Target, a DUF4352 domain-containing protein from Streptomonospora: MEKKRYLVHCLTWTVAATSLLVVPFSSASAAATSPSPSPGSESTPGTSASPALGSTESSGELENVSDAMAEVLDLKHSTSSGLTVLTVRITNTGTENIHANNFANPIYDYRHTHLSGVTLLDESSQIRHHPLIDAETNCLCSGYVSLSPYDPLIEPNQSVDYWTTYRTPSDTASFTVEIPGFDPIENVPVG

Starting design, a 65-residue minibinder: MKKYKEEPPKYISDDDDGEIISIFKALQSSLPPDEDDPSEVKFSEEFEEKNAEYRKKLLDFIDSA

In silico complex, binder last:
Amino acid sequence: MEKKRYLVHCLTWTVAATSLLVVPFSSASAAATSPSPSPGSESTPGTSASPALGSTESSGELENVSDAMAEVLDLKHSTSSGLTVLTVRITNTGTENIHANNFANPIYDYRHTHLSGVTLLDESSQIRHHPLIDAETNCLCSGYVSLSPYDPLIEPNQSVDYWTTYRTPSDTASFTVEIPGFDPIENVPVG
Amino acid sequence: MKKYKEEPPKYISDDDDGEIISIFKALQSSLPPDEDDPSEVKFSEEFEEKNAEYRKKLLDFIDSA
Repeated sequence: MEKKRYLVHCLTWTVAATSLLVVPFSSASAAATSPSPSPGSESTPGTSASPALGSTESSGELENVSDAMAEVLDLKHSTSSGLTVLTVRITNTGTENIHANNFANPIYDYRHTHLSGVTLLDESSQIRHHPLIDAETNCLCSGYVSLSPYDPLIEPNQSVDYWTTYRTPSDTASFTVEIPGFDPIENVPVG
Repeated sequence: MKKYKEEPPKYISDDDDGEIISIFKALQSSLPPDEDDPSEVKFSEEFEEKNAEYRKKLLDFIDSA
């Protein structure tokens, strides 16, 4: 349970905030309101032919992700920055809520982000790339970064678009995209 | 079976990724504040709009190189 980690963090921050400077801002950071029922329409201006670069279904390995589809909408790389941005759409095709924390990274400890487990696998080098991380261990990806104790829900028939960032070599032409609870999405081209 | 090497997460460098850090911090500041009673959190239309806006900024940054 993240409460232990949260409590220790709170105590440490409280002391540090008192002794360091004014550390007021985090209290104004995010929580609480979920996206609307039409997430696809906002991600699609000018994407009349945004067929997925790859798609897959839930594998059944995670009981909370039993009836779902994942689509790679975009995978782009900048040679000047070395950054790669992945955009996926997760659709709950079942009748029960999907807990977004199921997509958290099982190996590395990212604060407050439920998509930190979405990885890019380079089949040629056999290297798995994990999302970018900041000095406060936040994933540089979409989602509820500041909602550590919360577990956002994807409701039945809801689609949500997520983006995740990586640093990858400029000469990798494709990746396998792996999302916890889904079968791998192989041979996704870098655009 | 395939053997994969887990590359440790790459940290953002102030030199190369200052705009990325700025976009991410802006996203964090636009999220709803933490609630005292976290009984349920849903994705809001406002969050989805902000999320899409920041994705566009990221993609524009990548393409503008």

The binder's extended N-terminus paired with the target backbone at Gln126, Arg128 and Ile133. Its first helix lay across target Leu83, Leu140 and Trp163, a long loop passed target Tyr150 and Leu153, and its second helix covered strands bearing target Val85, Thr87 and Trp163. All structures were predicted, and every judgment of binding was computed from them rather than measured.

## Round 1

L31T/E40L was predicted to be tolerated, with no real gain, so the starting design remained the baseline. In the binder's long loop, the smaller Thr31 gave up leucine's packing on target Tyr144, while position 40 moved from target Leu153 to Tyr150. The pose shifted and binder Lys42 lost its salt bridge to target Glu155, suggesting that this loop could rearrange at little cost.

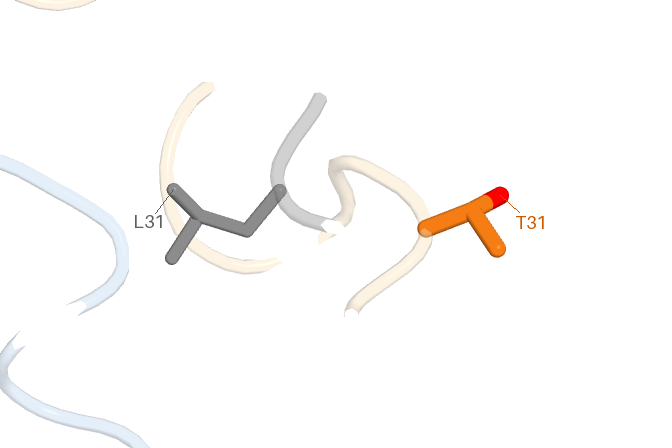
L31T with the old binder laid onto the new pose, old side chain gray and new orange; target residues, blue in the close-ups, are too distant to appear here. In every panel, a dashed line is a polar contact in that particular model; only those that persist from model to model count as bonds in the text.

## Round 2

Y4K/E35Q came out level in the prediction and was not kept. Near the binder's N-terminus, Lys4 retained tyrosine's contact with target Leu121 but not Gln126. It gained a salt bridge to target Glu178 while approaching the like-charged Arg128, effects that may have canceled. Binder Gln35 lost the loop's contacts with target Tyr150 at that position.

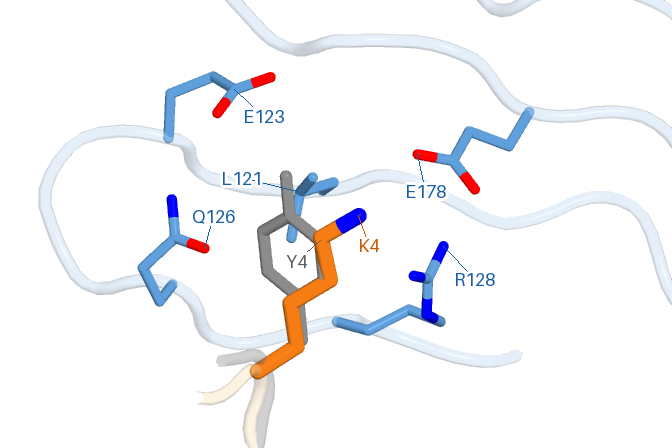
Y4K with target Leu121, Glu123, Gln126, Arg128 and Glu178.

## Round 3

The model rated F43L/F47Y about as likely to bind as the baseline, which stood. Binder Phe43 had packed on target Pro152, Leu153, Val160 and Tyr162, whereas the smaller leucine reached only Pro152. In the second helix, Tyr47 kept its packing on target Gly143 and added a hydrogen bond to that backbone, perhaps compensating in the shifted pose.

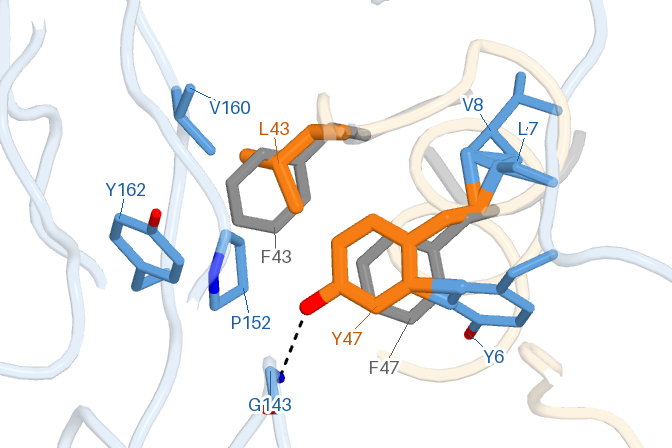
F43L/F47Y with target residues including Gly143, Pro152, Val160 and Tyr162.

## Round 4

K3Q/E7K/F47M/R55F was predicted to weaken binding and was discarded. The complex could not be modeled reliably, so only the former contacts offered clues. Binder Glu7 had hydrogen-bonded to target His129, Phe47 had rested on target Gly143, and Arg55 had lain against target Thr87 and Trp163; Lys3 had been marginal. No single change could be blamed.

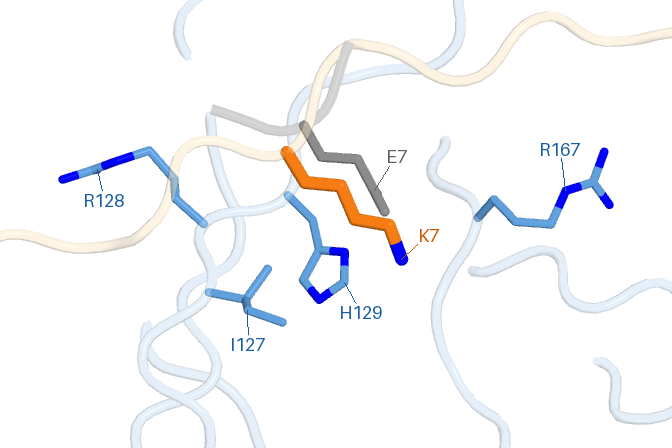
E7K with target Ile127, Arg128, His129 and Arg167.

## Round 5

K5L/D17Y/P32W was computed to be neutral, leaving the baseline in place. Binder Leu5 preserved the main-chain bonds to target Gln126 and Arg128, which need no particular side chain, and added packing on Ile127. Binder Tyr17 lost aspartate's salt bridge to target Arg167, while Trp32 gave a previously unengaged loop position contact with target Leu147 and Ser148. Gains and losses may have balanced as the pose moved.

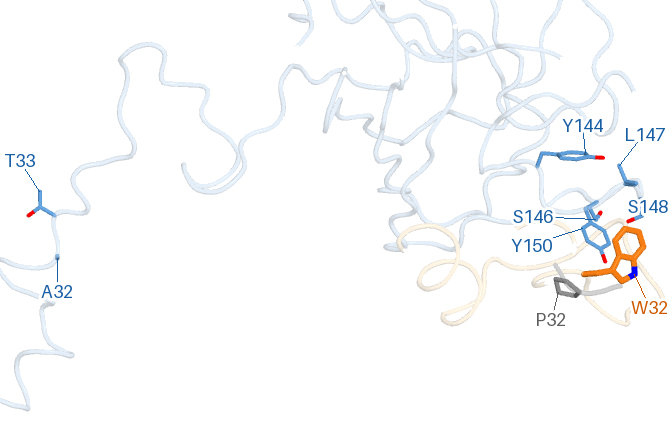
P32W with target residues including Tyr144, Leu147, Ser148 and Tyr150.

## Round 6

Q28K/S44K/E48L came out ahead in the prediction and became the baseline. In the binder's first helix, position 28 traded packing on target Val145 for salt bridges to Asp134 and Glu136, an acidic patch suited to lysine. Binder Lys44 hydrogen-bonded to the backbone of target Leu153, which serine had not, while Leu48 lost a marginal contact with target Val160. The new polar contacts plausibly outweighed those the long loop lost in repositioning.

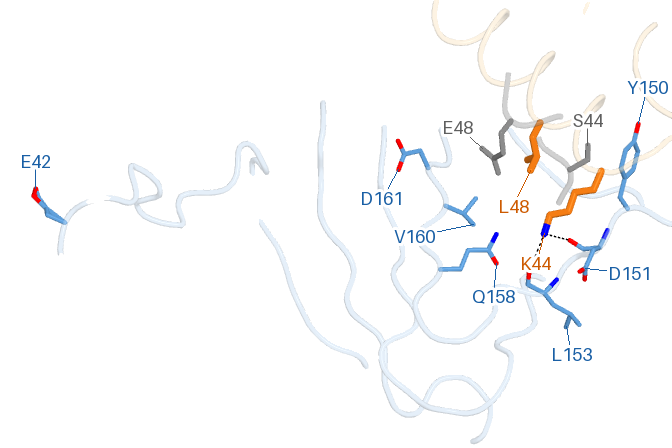
S44K/E48L with target residues including Tyr150, Leu153 and Val160.

## Round 7

Y4N/E7W/P9N was predicted to be tolerated but did not displace the baseline. Binder Asn4 left target Leu121, Glu123 and Gln126; Trp7 lost the bonds to target Arg128 and His129; and Asn9 touched target His130 instead of Tyr108, Tyr110 and Ile133. In the altered pose, binder Phe24 gained target Leu83, Trp163 and Thr165, possibly offsetting the loosened N-terminus.

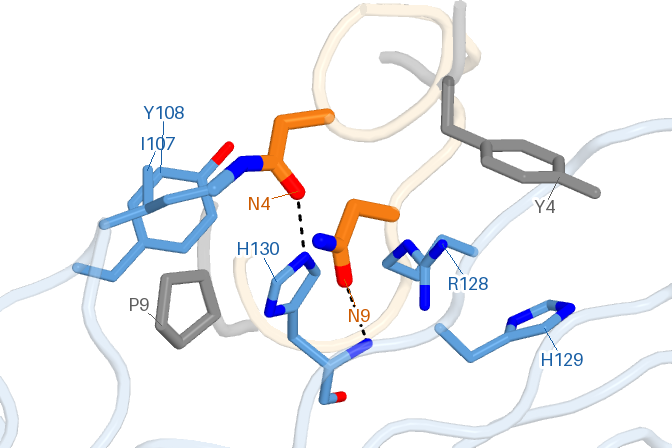
P9N/Y4N, with the old binder laid onto the new pose, near target Ile107, Tyr108, Arg128, His129 and His130.

## Round 8

K5R/F24L/F43V/K44F was predicted to be severely damaging and was dropped. No dependable binding arrangement emerged. Binder Lys5 had bonded through its main chain, Phe43 had only grazed target Tyr150, and Lys44 had bonded to target Leu153. Binder Phe24 had covered target Asp134, Asn138, Cys139 and Leu140, so shrinking it was a plausible but unisolated cause.

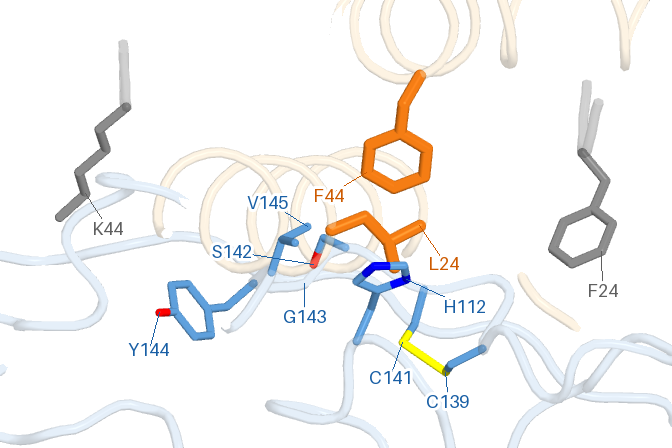
F24L/K44F, laid onto the earlier design's pose, with target residues including Cys139, Cys141 and Tyr144.

## Round 9

E7K/F24R/F43Y fell far behind in the prediction, and the baseline held. Binder Arg24 abandoned the ring's packing for salt bridges to target Asp134 and Glu136, while binder Lys28 lost its own bridge to Asp134. Binder Lys7 kept its backbone pairing but lost the bond to target His129, and Tyr43 settled on target Tyr150. Charge pairing at position 24 appeared a poor substitute for nonpolar contact.

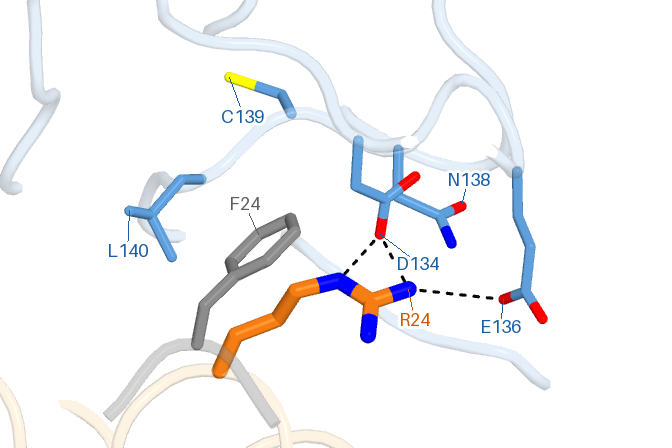
F24R with target Asp134, Glu136, Asn138, Cys139 and Leu140.

## Round 10

K28P/A65S was computed to be favorable and was carried forward. At the binder's C-terminus, serine hydrogen-bonded to target Ser78, which alanine had only brushed. Binder Pro28 forfeited both salt bridges, while Phe24 moved from target Asp134 and Asn138 toward Trp163. The contacts did not fully explain the gain, since proline also tends to disrupt helices, but the bridges were evidently dispensable in the model.

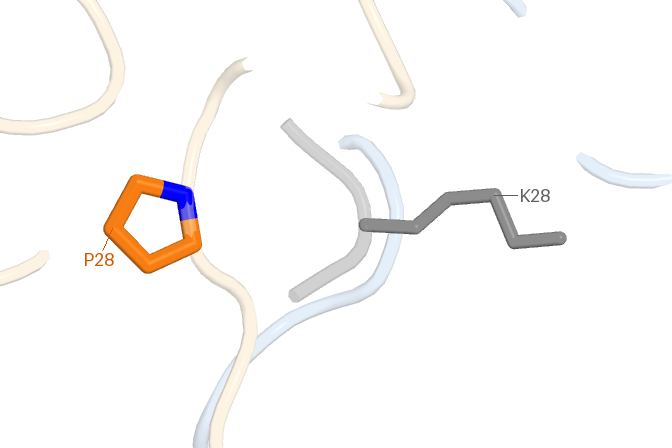
K28P with the old binder laid onto the new pose and no target residue near enough to draw.

## Round 11

Y4W/F24E was less likely to bind, by the model, and was set aside. Binder Trp4 extended tyrosine's packing to target Asp122, Glu123 and Ile127. Binder Glu24 hydrogen-bonded to target Tyr144 but lost the packing on Leu140 and Trp163 and sat near the like-charged Asp134. That mismatch, along with the lost bridge from binder Asp17 to target Arg167, probably outweighed the added contact.

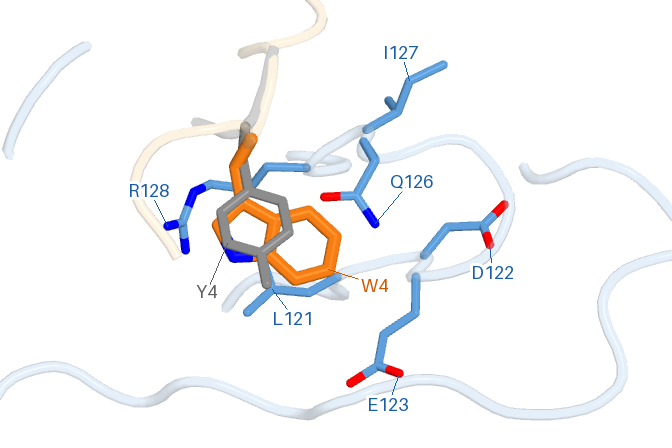
Y4W with target Leu121, Asp122, Glu123, Gln126, Ile127 and Arg128.

## Round 12

F24Y/E40A/K50W/I62Q was predicted to weaken binding sharply and was not retained. Its placement on the target was uncertain. Binder Ile62 had packed on target Lys76, Ser78, Leu83 and Val85, so the changes added polarity both there and at Phe24, two likely hydrophobic anchors. They also replaced binder Glu40 and Lys50, which had touched target Tyr150 and Leu147 respectively.

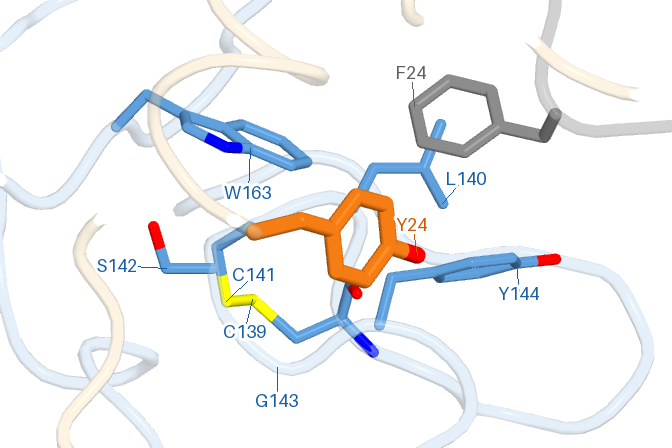
F24Y, laid onto the earlier design's pose, with target residues including Leu140, Tyr144 and Trp163.

## Round 13

I20L/L27Y/P28K/F47R was predicted to be advantageous and formed the new baseline. Binder Leu20 added target Leu140 to its contact with Leu83. Binder Tyr27, replacing an unengaged leucine, packed on target Ser142 and Trp163 and hydrogen-bonded to the Gly143 backbone. The restored binder Lys28 bridged to target Asp134 and packed on Tyr144, while binder Arg47 exchanged aromatic packing for a bond to that tyrosine's backbone.

The pose shifted, and binder Asp34 gained hydrogen bonds to target Ser146. Together these changes seemed to satisfy exposed polar groups along the target loop, though none was tested alone.

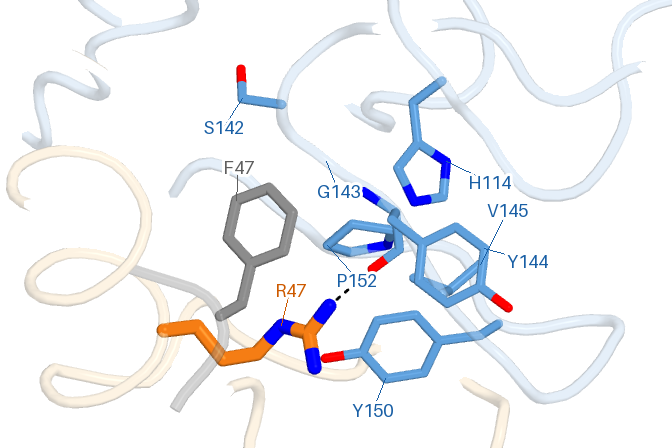
F47R with target residues including Ser142, Gly143, Tyr144 and Pro152.

## Round 14

F24I/F43K was computed to be unfavorable, so the baseline was unchanged. Binder Ile24 still reached target Leu140 and Trp163 but no longer Asn138 or Cys139. Binder Lys43 lost all of phenylalanine's packing on target Pro152, Leu153, Ile154, Val160 and Tyr162, and neighboring loop contacts lapsed. A charged side chain probably suited that nonpolar patch poorly.

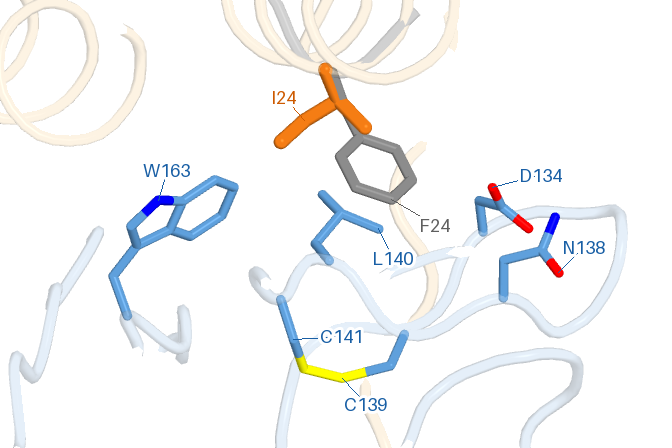
F24I with target residues including Asn138, Cys139, Leu140 and Trp163.

## Round 15

By the model, L20E/F24H/D34E/R55F was far less likely to bind, and it was discarded. With no trustworthy complex, the causes could only be inferred. Binder positions 20 and 24 became polar where they had packed on target Leu140. Lengthening binder Asp34 may have disturbed its bonds to target Ser146 and Leu147, and binder Phe55 could not reproduce arginine's polar contacts with target Asp74 and Thr87.

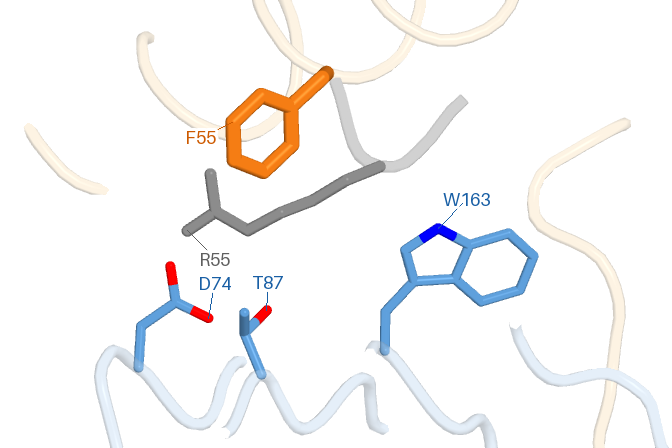
R55F, laid onto the earlier design's pose, with target Asp74, Thr87 and Trp163.

## Round 16

N51Y/R55H came out behind in the prediction and was not adopted. In the second helix, binder Tyr51 kept asparagine's contacts with target Ser142 and Trp163 and added packing on Gly143 and Tyr162. The shorter binder His55 retained target Thr87 and Trp163 but lost the salt bridge to Asp74. That loss, with lapsed contacts at binder Asp34 and Val41, may explain the decline.

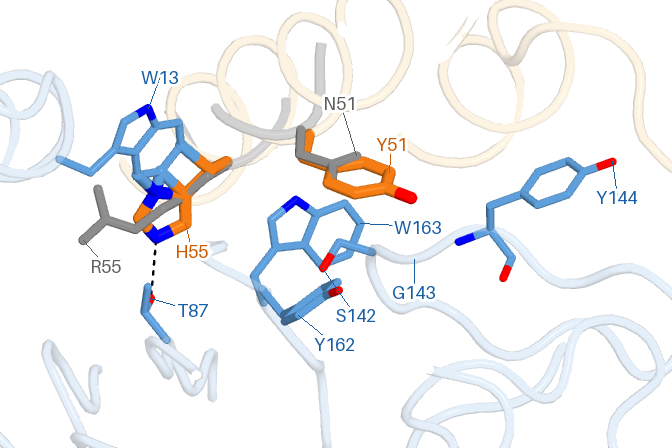
N51Y/R55H with target residues including Thr87, Ser142, Tyr162 and Trp163.

## Final design and target preferences

The best design was that of round 13: MKKYKEEPPKYISDDDDGELISIFKAYKSSLPPDEDDPSEVKFKEERLEKNAEYRKKLLDFIDSS

It carried I20L/L27Y/Q28K/S44K/F47R/E48L/A65S, had a confidently modeled interface, and came out far ahead of the starting design in the prediction.

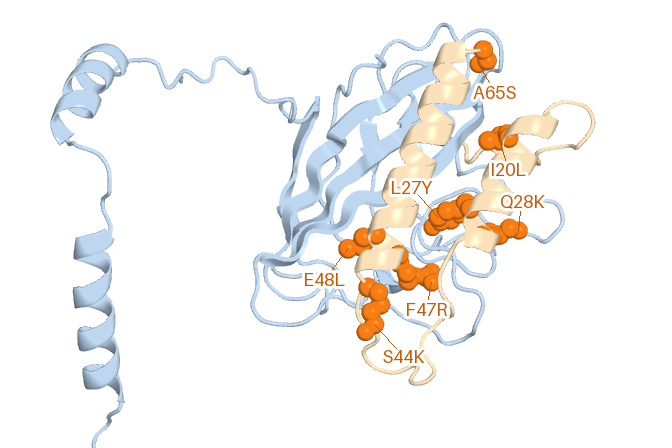
The final complex, target pale blue and binder pale orange, with side chains that differ from the start as orange spheres.

The predictions favored a hydrophobic center, with binder Leu20, Phe24, Leu58 and Ile62 covering target Leu83, Val85, Leu140 and Trp163. Every variant replacing Phe24 fell behind, although each carried other changes. Binder position 43 suited a nonpolar side chain near target Pro152, with leucine tolerated in one combination.

Around this center, the model favored hydrogen bonds from binder Tyr27, Asp34 and Arg47 to the target loop spanning Gly143 to Leu147, and from binder Ser65 to target Ser78. Binder Arg55 suited target Asp74 and Thr87, while Lys28 complemented target Asp134 without being essential. The N-terminal backbone pairing persisted in the final design, but its side chains appeared more permissive. The predictions argued against smaller, polar or charged residues at position 24, added polarity at 20 and 62, lysine at 43, and loss of arginine at 55.